# Nanobody substitutions against a surface-adhesin protein E-like domain

The target is the surface-adhesin protein E-like domain-containing protein from Nitrosomonadaceae.

Target sequence: MYRIILMALLTGISSHSMAELVEIGSDKSITIYADPATIQRIGSKVIMSEMGDFKSTNATGGKSFLSMRKQQEYECKDKQMRTLRINLYSGNMGRGELVHTDHQSRNWEPVSPGSYGDFLWRTACKKP

Starting nanobody, numbered sequentially: QVQLQESGGGSVQAGGSLRLSCVASGSIGSINIMDWYRQAPGKQRELVAGINRGGTALYGDFVKGRFTISRDNAKNTVYLQMDSLKPEDTAVYYCAAGVSISSTKSEQYWGHGTQVTVSS

All structures and binding effects described here are computed predictions, not measurements.

## Gly50Gln and Ser106Asp

In the binder's CDR2, Gly50 grazes target Phe119 and Arg122. In CDR3, Ser106 hydrogen-bonds to the target's Pro113 backbone and rests against Gly114 and Ser115. The predicted outcome of Gly50Gln with Ser106Asp is a large loss of binding, so the starting design stays. No reliable pose emerges, leaving crowding at 50 and the charge at 106 as possible causes.

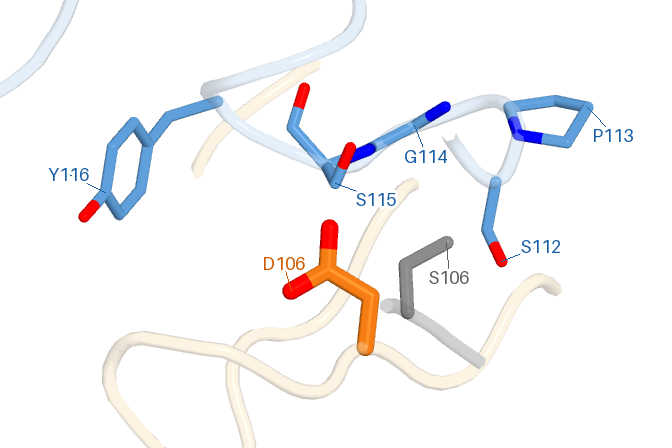
Ser106Asp, overlaid on the earlier pose near target Pro113, Gly114 and Ser115, with the old side chain gray, the new one orange and the target blue. Only one of the repeated predictions is pictured each time, with dashes for its possible hydrogen bonds; the text counts only contacts that most of the models share.

## Asn52Thr and Thr104Gly

Binder Asn52 hydrogen-bonds to the backbone of target Glu23 and Ile24 and contacts Phe119. Binder Thr104 meets target Met81 and Val111 and hydrogen-bonds to Glu109 and Ser112. When Asn52Thr and Thr104Gly are introduced, the modelled complex is about as tight, and neither is kept. Thr52 retains the bond to target Ile24 and adds packing there, which may offset Gly104 losing nearly all contact.

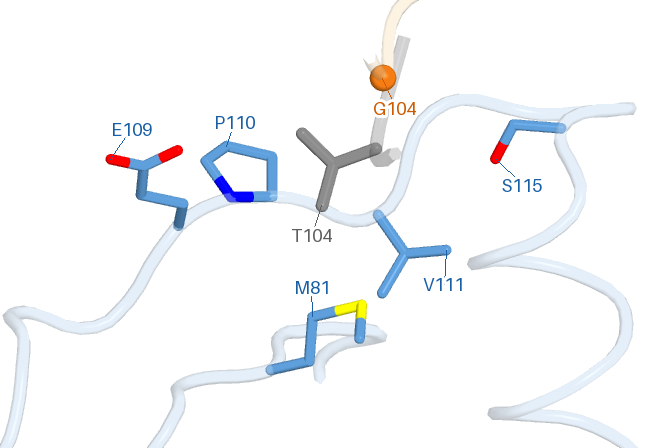
Thr104Gly beside target Met81, Glu109 and Val111.

## Tyr59Ile and Thr104Leu

Binder Tyr59 has no steady contact, while Thr104 lies against target Met81 and Val111 and bonds to Glu109 and Ser112. Introduce Tyr59Ile and Thr104Leu and the prediction is an improvement in binding, making this the best design so far. Leu104 keeps the main-chain bonds to target Ser112 and lies against Met81 and Glu109. Ile59 brushes target Pro128, which binder Leu47 and Leu58 now contact. Added nonpolar packing at either site could explain the gain.

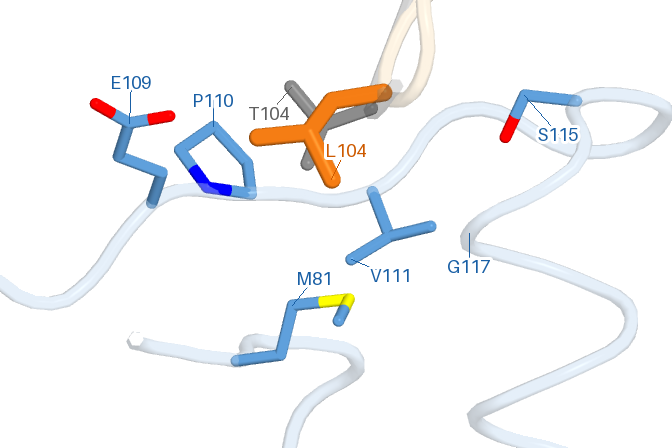
Thr104Leu beside target Met81, Glu109 and Val111.

## Asn32Trp and Leu104Pro

In CDR1, Asn32 bonds to the target's Gly114 backbone and touches Tyr116. Binder Leu104 contacts target Met81, Glu109 and Ser112. The computed outcome of Asn32Trp with Leu104Pro is a large loss of binding, and both are dropped. The pose shifts, with Trp32 against target Ile24, Ser115, Tyr116 and Phe119 and Pro104 disengaged. Proline lacks an amide hydrogen, which may break the backbone pairing with target Ser112, though tryptophan's bulk could also displace the binder.

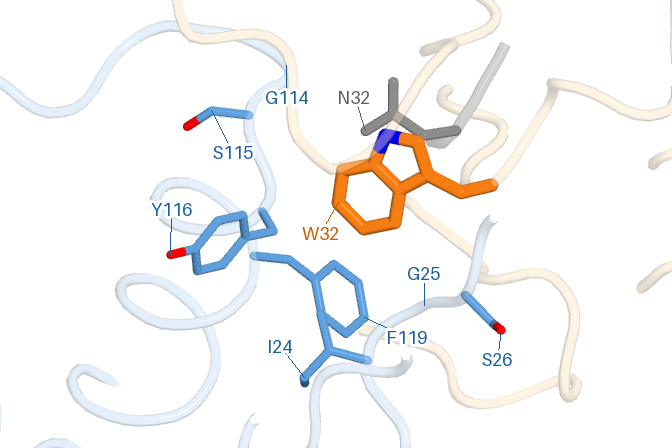
Asn32Trp among target Ile24, Ser115, Tyr116 and Phe119.

## Ile33Thr and Thr56Ser

Binder Ile33 sits against target Gly114 and Phe119. Binder Thr56 contacts target Val22 and Phe119 and bonds to the Glu23 backbone. When Ile33Thr and Thr56Ser are introduced, the predicted complex is much weaker, so neither is retained. Thr33 loses target Gly114, and Ser56 keeps only its hydrogen bond. Both remove nonpolar surface around target Phe119, a likely cost.

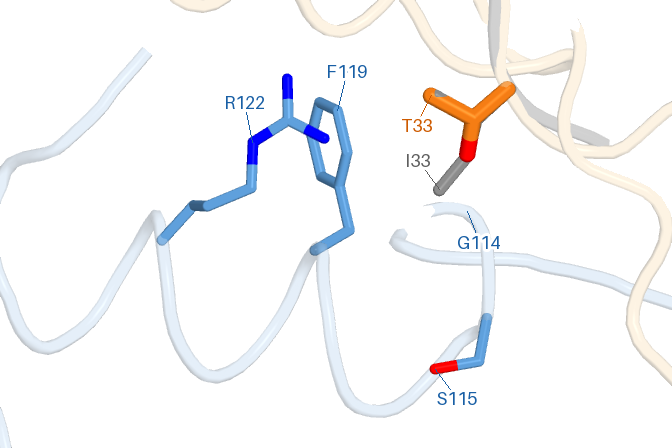
Ile33Thr near target Gly114 and Phe119.

## Gly54Ala and Ser106Ala

Binder Gly54 makes no lasting contact, and Ser106 bonds to target Pro113 beside Gly114 and Ser115. Introduce Gly54Ala and Ser106Ala and modelled binding improves, giving a new best design so far. Ala54 reaches target Glu23. Ala106 keeps its packing without the hydrogen bond, and one main-chain bond from binder Leu104 moves from target Ser112 to Ser115. The hydroxyl at 106 thus appears dispensable, although either alanine may supply the gain.

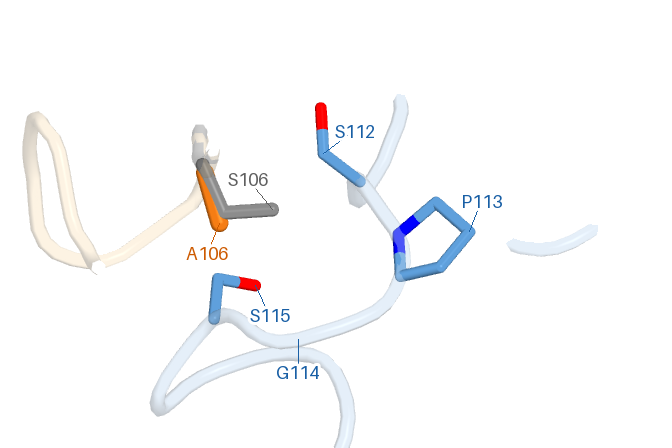
Ser106Ala against target Pro113, Gly114 and Ser115.

## Ile33Val and Gln108Trp

Binder Ile33 contacts target Gly114 and Phe119, while Gln108 only skims target Pro113. The expected outcome of Ile33Val with Gln108Trp is a large loss of binding, and the pair is discarded. Val33 keeps both partners, and Trp108 covers target Pro113 and Gly114. CDR3 gains backbone bonds, but binder Asn32 loses target Tyr116 and binder Leu47 loses target Arg122. This rearrangement may matter, but the contacts do not clearly explain so large a drop.

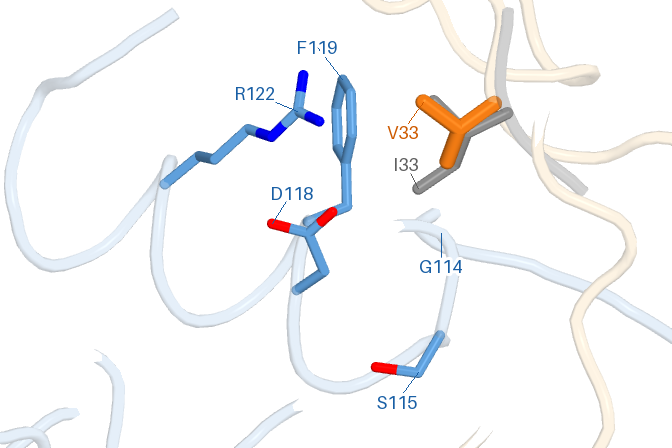
Ile33Val near target Gly114 and Phe119.

## Asp35Glu and Leu104Phe

Binder Asp35 forms a salt bridge with target Arg122, close to the like-charged Asp118. Binder Leu104 contacts target Met81 and Glu109 and bonds to Ser112 and Ser115. When Asp35Glu and Leu104Phe are introduced, the computed complex is much weaker, and neither carries forward. Glu35 loses the salt bridge yet stays near target Asp118, plausibly leaving repulsion uncompensated. Phe104 keeps its packing but loses the bond to target Ser115.

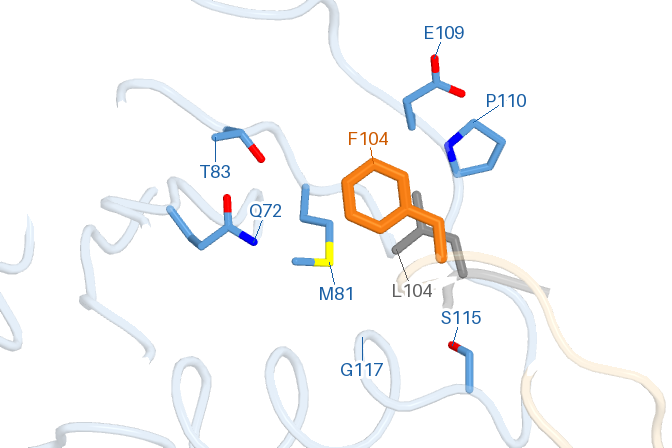
Leu104Phe near target Met81, Glu109 and Ser115.

## Ser100Glu and Ala106Thr

Binder Ser100 lightly touches target Gly114, Ser115 and Tyr116, and Ala106 lies against target Gly114 and Ser115. Introduce Ser100Glu and Ala106Thr and predicted binding declines sharply, so both are set aside. Glu100 meets target Tyr116 without a charged partner. Thr106 restores the bond to target Pro113, but binder Leu104 loses its bond to target Ser115. Larger polar groups may fit poorly along this loop.

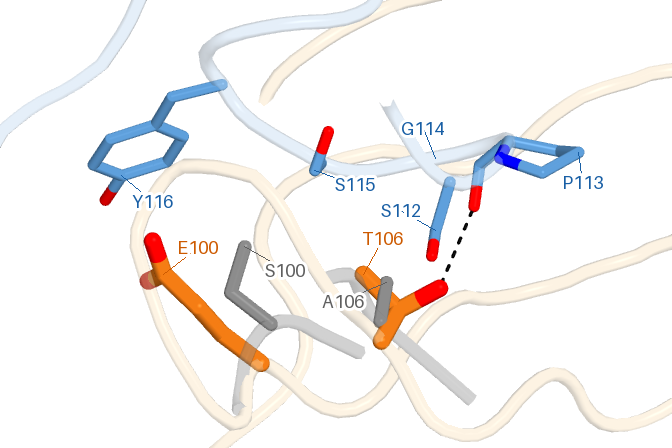
Ser100Glu and Ala106Thr along target Pro113, Gly114, Ser115 and Tyr116.

## Ile33Ala and Ala54Tyr

Binder Ile33 spans target Gly114 and Phe119, and Ala54 touches target Glu23. The modelled outcome of Ile33Ala with Ala54Tyr is a large loss of binding, and neither is kept. Tyr54 extends along target Glu23, Ile24 and Gly25 and bonds to the Ser26 backbone, while Ala33 loses target Gly114. The added contacts apparently fail to compensate for the smaller side chain at 33.

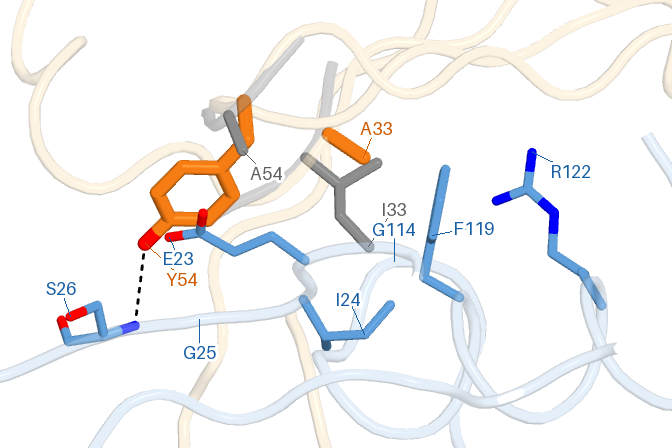
Ile33Ala and Ala54Tyr with target Glu23, Ile24, Gly25, Ser26, Gly114 and Phe119.

## Leu58Val and Leu104Val

Binder Leu58 contacts target Phe119, Arg122 and Pro128, while Leu104 engages target Met81, Glu109, Ser112 and Ser115. When Leu58Val and Leu104Val are introduced, the predicted complex is weaker, so both leucines stay. Val58 no longer reaches target Pro128. Val104 adds target Val111, but its bond to Ser115 reverts to Ser112. Leucine's extra reach may help at either position.

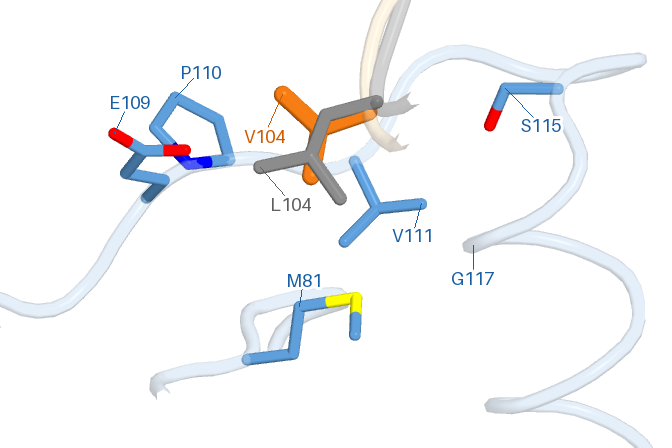
Leu104Val beside target Met81, Glu109 and Val111.

## Asn52Thr, Gly98Ser and Ser100Ala

Binder Asn52 bonds to target Glu23 and Ile24 beside Phe119. Binder Gly98 grazes target Gly114, and Ser100 brushes the target's Gly114 to Tyr116 stretch. Introduce Asn52Thr, Gly98Ser and Ser100Ala and computed binding improves, making this the best design so far. Thr52 trades its hydrogen bonds for packing against target Ile24 and Phe119, Ser98 settles against target Gly114, and Ala100 makes no steady contact. Binder Asn32 now bonds to the target's Ile24 backbone, and binder Asp35 no longer lies close to target Asp118. Closer packing and less repulsion may both contribute, with no single substitution isolated.

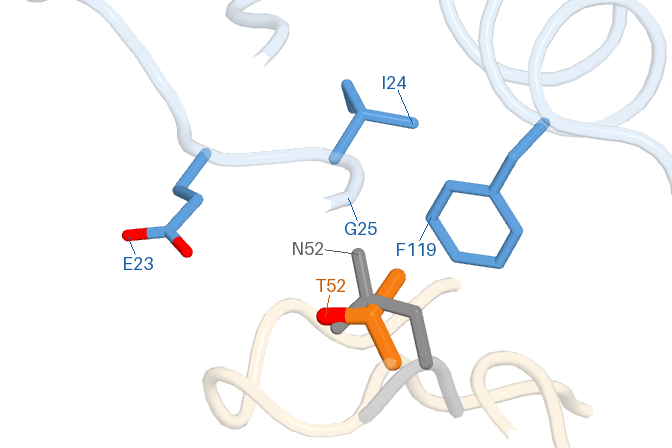
Asn52Thr near target Glu23, Ile24 and Phe119.

## Gly50Gln and Leu104Ile

Binder Gly50 sits at the edge of contact with target Phe119 and Arg122, and Leu104 lies against target Met81 and Glu109. The predicted outcome of Gly50Gln with Leu104Ile is a large loss of binding, and both are dropped. Ile104 keeps leucine's contacts and adds target Val111. Gln50 presses against target Phe119, while binder Asp35 loses its salt bridge and binder Leu58 loses target Pro128. Crowding at 50 is the likelier cause.

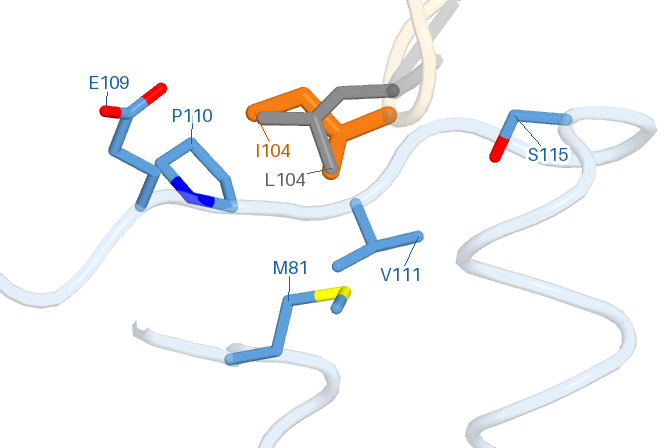
Leu104Ile beside target Met81, Glu109 and Val111.

## Ile33Ala, Leu58Glu and Leu104Ile

Binder Ile33 and Leu58 both contact target Phe119, with Leu58 also reaching Arg122 and Pro128. Binder Leu104 meets target Met81 and Glu109. When Ile33Ala, Leu58Glu and Leu104Ile are introduced, the complex is expected to be much weaker, and none is retained. No dependable pose is available to explain this, though shrinking one hydrophobic neighbor of target Phe119 and charging another could undermine that patch.

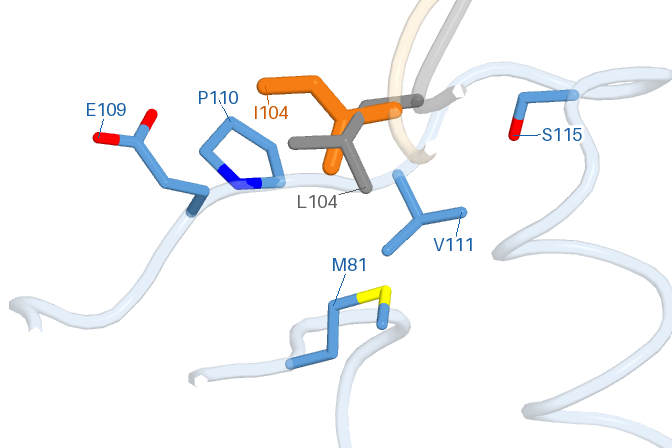
Leu104Ile near target Met81, Glu109 and Ser115.

## Ala54Gly, Ile59Tyr and Ser103Gly

Binder Ala54 touches target Glu23, Ile59 brushes target Pro128, and Ser103 pairs backbone to backbone with target Gly117. Introduce Ala54Gly, Ile59Tyr and Ser103Gly and modelled binding declines, so none carries forward. Gly103 preserves the pairing, but Gly54 and Tyr59 lose contact, and binder Leu47 and Leu58 leave target Pro128. That contact first appeared alongside Ile59, suggesting that this residue supports it indirectly.

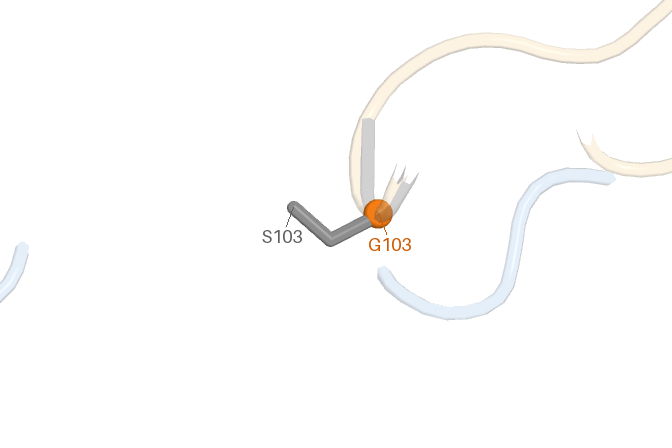
Ser103Gly, with no target residue close enough to be drawn.

## Gly50Tyr and Leu104Pro

Binder Gly50 lies just within reach of target Phe119 and Arg122, and Leu104 makes main-chain bonds to target Ser112 and Ser115. The computed outcome of Gly50Tyr with Leu104Pro is a large loss of binding, and both are discarded. The pose is unresolved, but bulk at 50 and a missing amide hydrogen at 104 are each plausible causes.

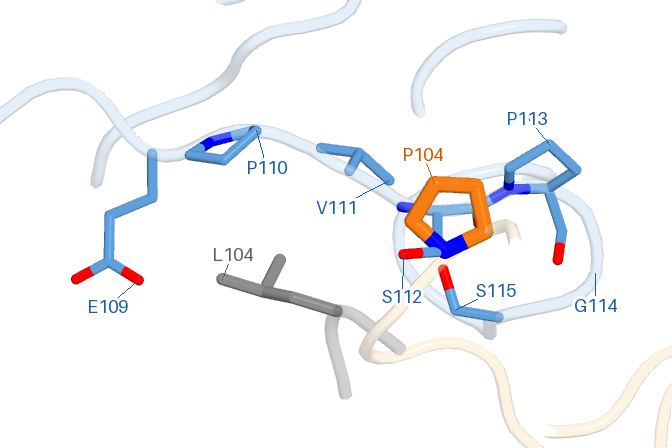
Leu104Pro, overlaid on the earlier pose near target Glu109, Ser112 and Ser115.

## The final design

The best design overall carries Asn52Thr, Gly54Ala, Tyr59Ile, Gly98Ser, Ser100Ala, Thr104Leu and Ser106Ala. It is predicted to bind far better than the starting nanobody, with a confidently modelled interface.

Final sequence: QVQLQESGGGSVQAGGSLRLSCVASGSIGSINIMDWYRQAPGKQRELVAGITRAGTALIGDFVKGRFTISRDNAKNTVYLQMDSLKPEDTAVYYCAASVAISSLKAEQYWGHGTQVTVSS

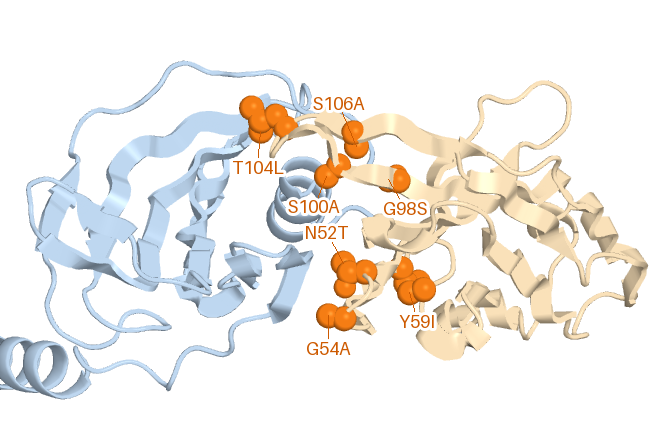
The final complex, with the target pale blue, the binder pale orange and the substituted side chains as orange spheres.

## What the target wants from a binder

Every round combines substitutions, so individual preferences remain inferences. The predictions favor nonpolar packing around target Phe119, supplied by binder Ile33, Leu58, Thr52 and Thr56. They favor the short acid Asp35 opposite target Arg122, and Ile59 alongside the binder's Leu47 and Leu58, which reach target Pro128.

In CDR3, they favor main-chain bonds from Ser103 and Leu104 to target Gly117, Ser112 and Ser115, with the leucine against target Met81. Small residues suit binder positions 98, 100 and 106, as alanine suits 54.

The predictions argue against shrinking the binder's Ile33 or Leu58, enlarging Gly50, lengthening Asp35, and placing proline at 104 or an acid at 100 or 106. Tryptophan at 32 or 108 and tyrosine at 54 add contacts, yet appear only in designs predicted to bind much more weakly.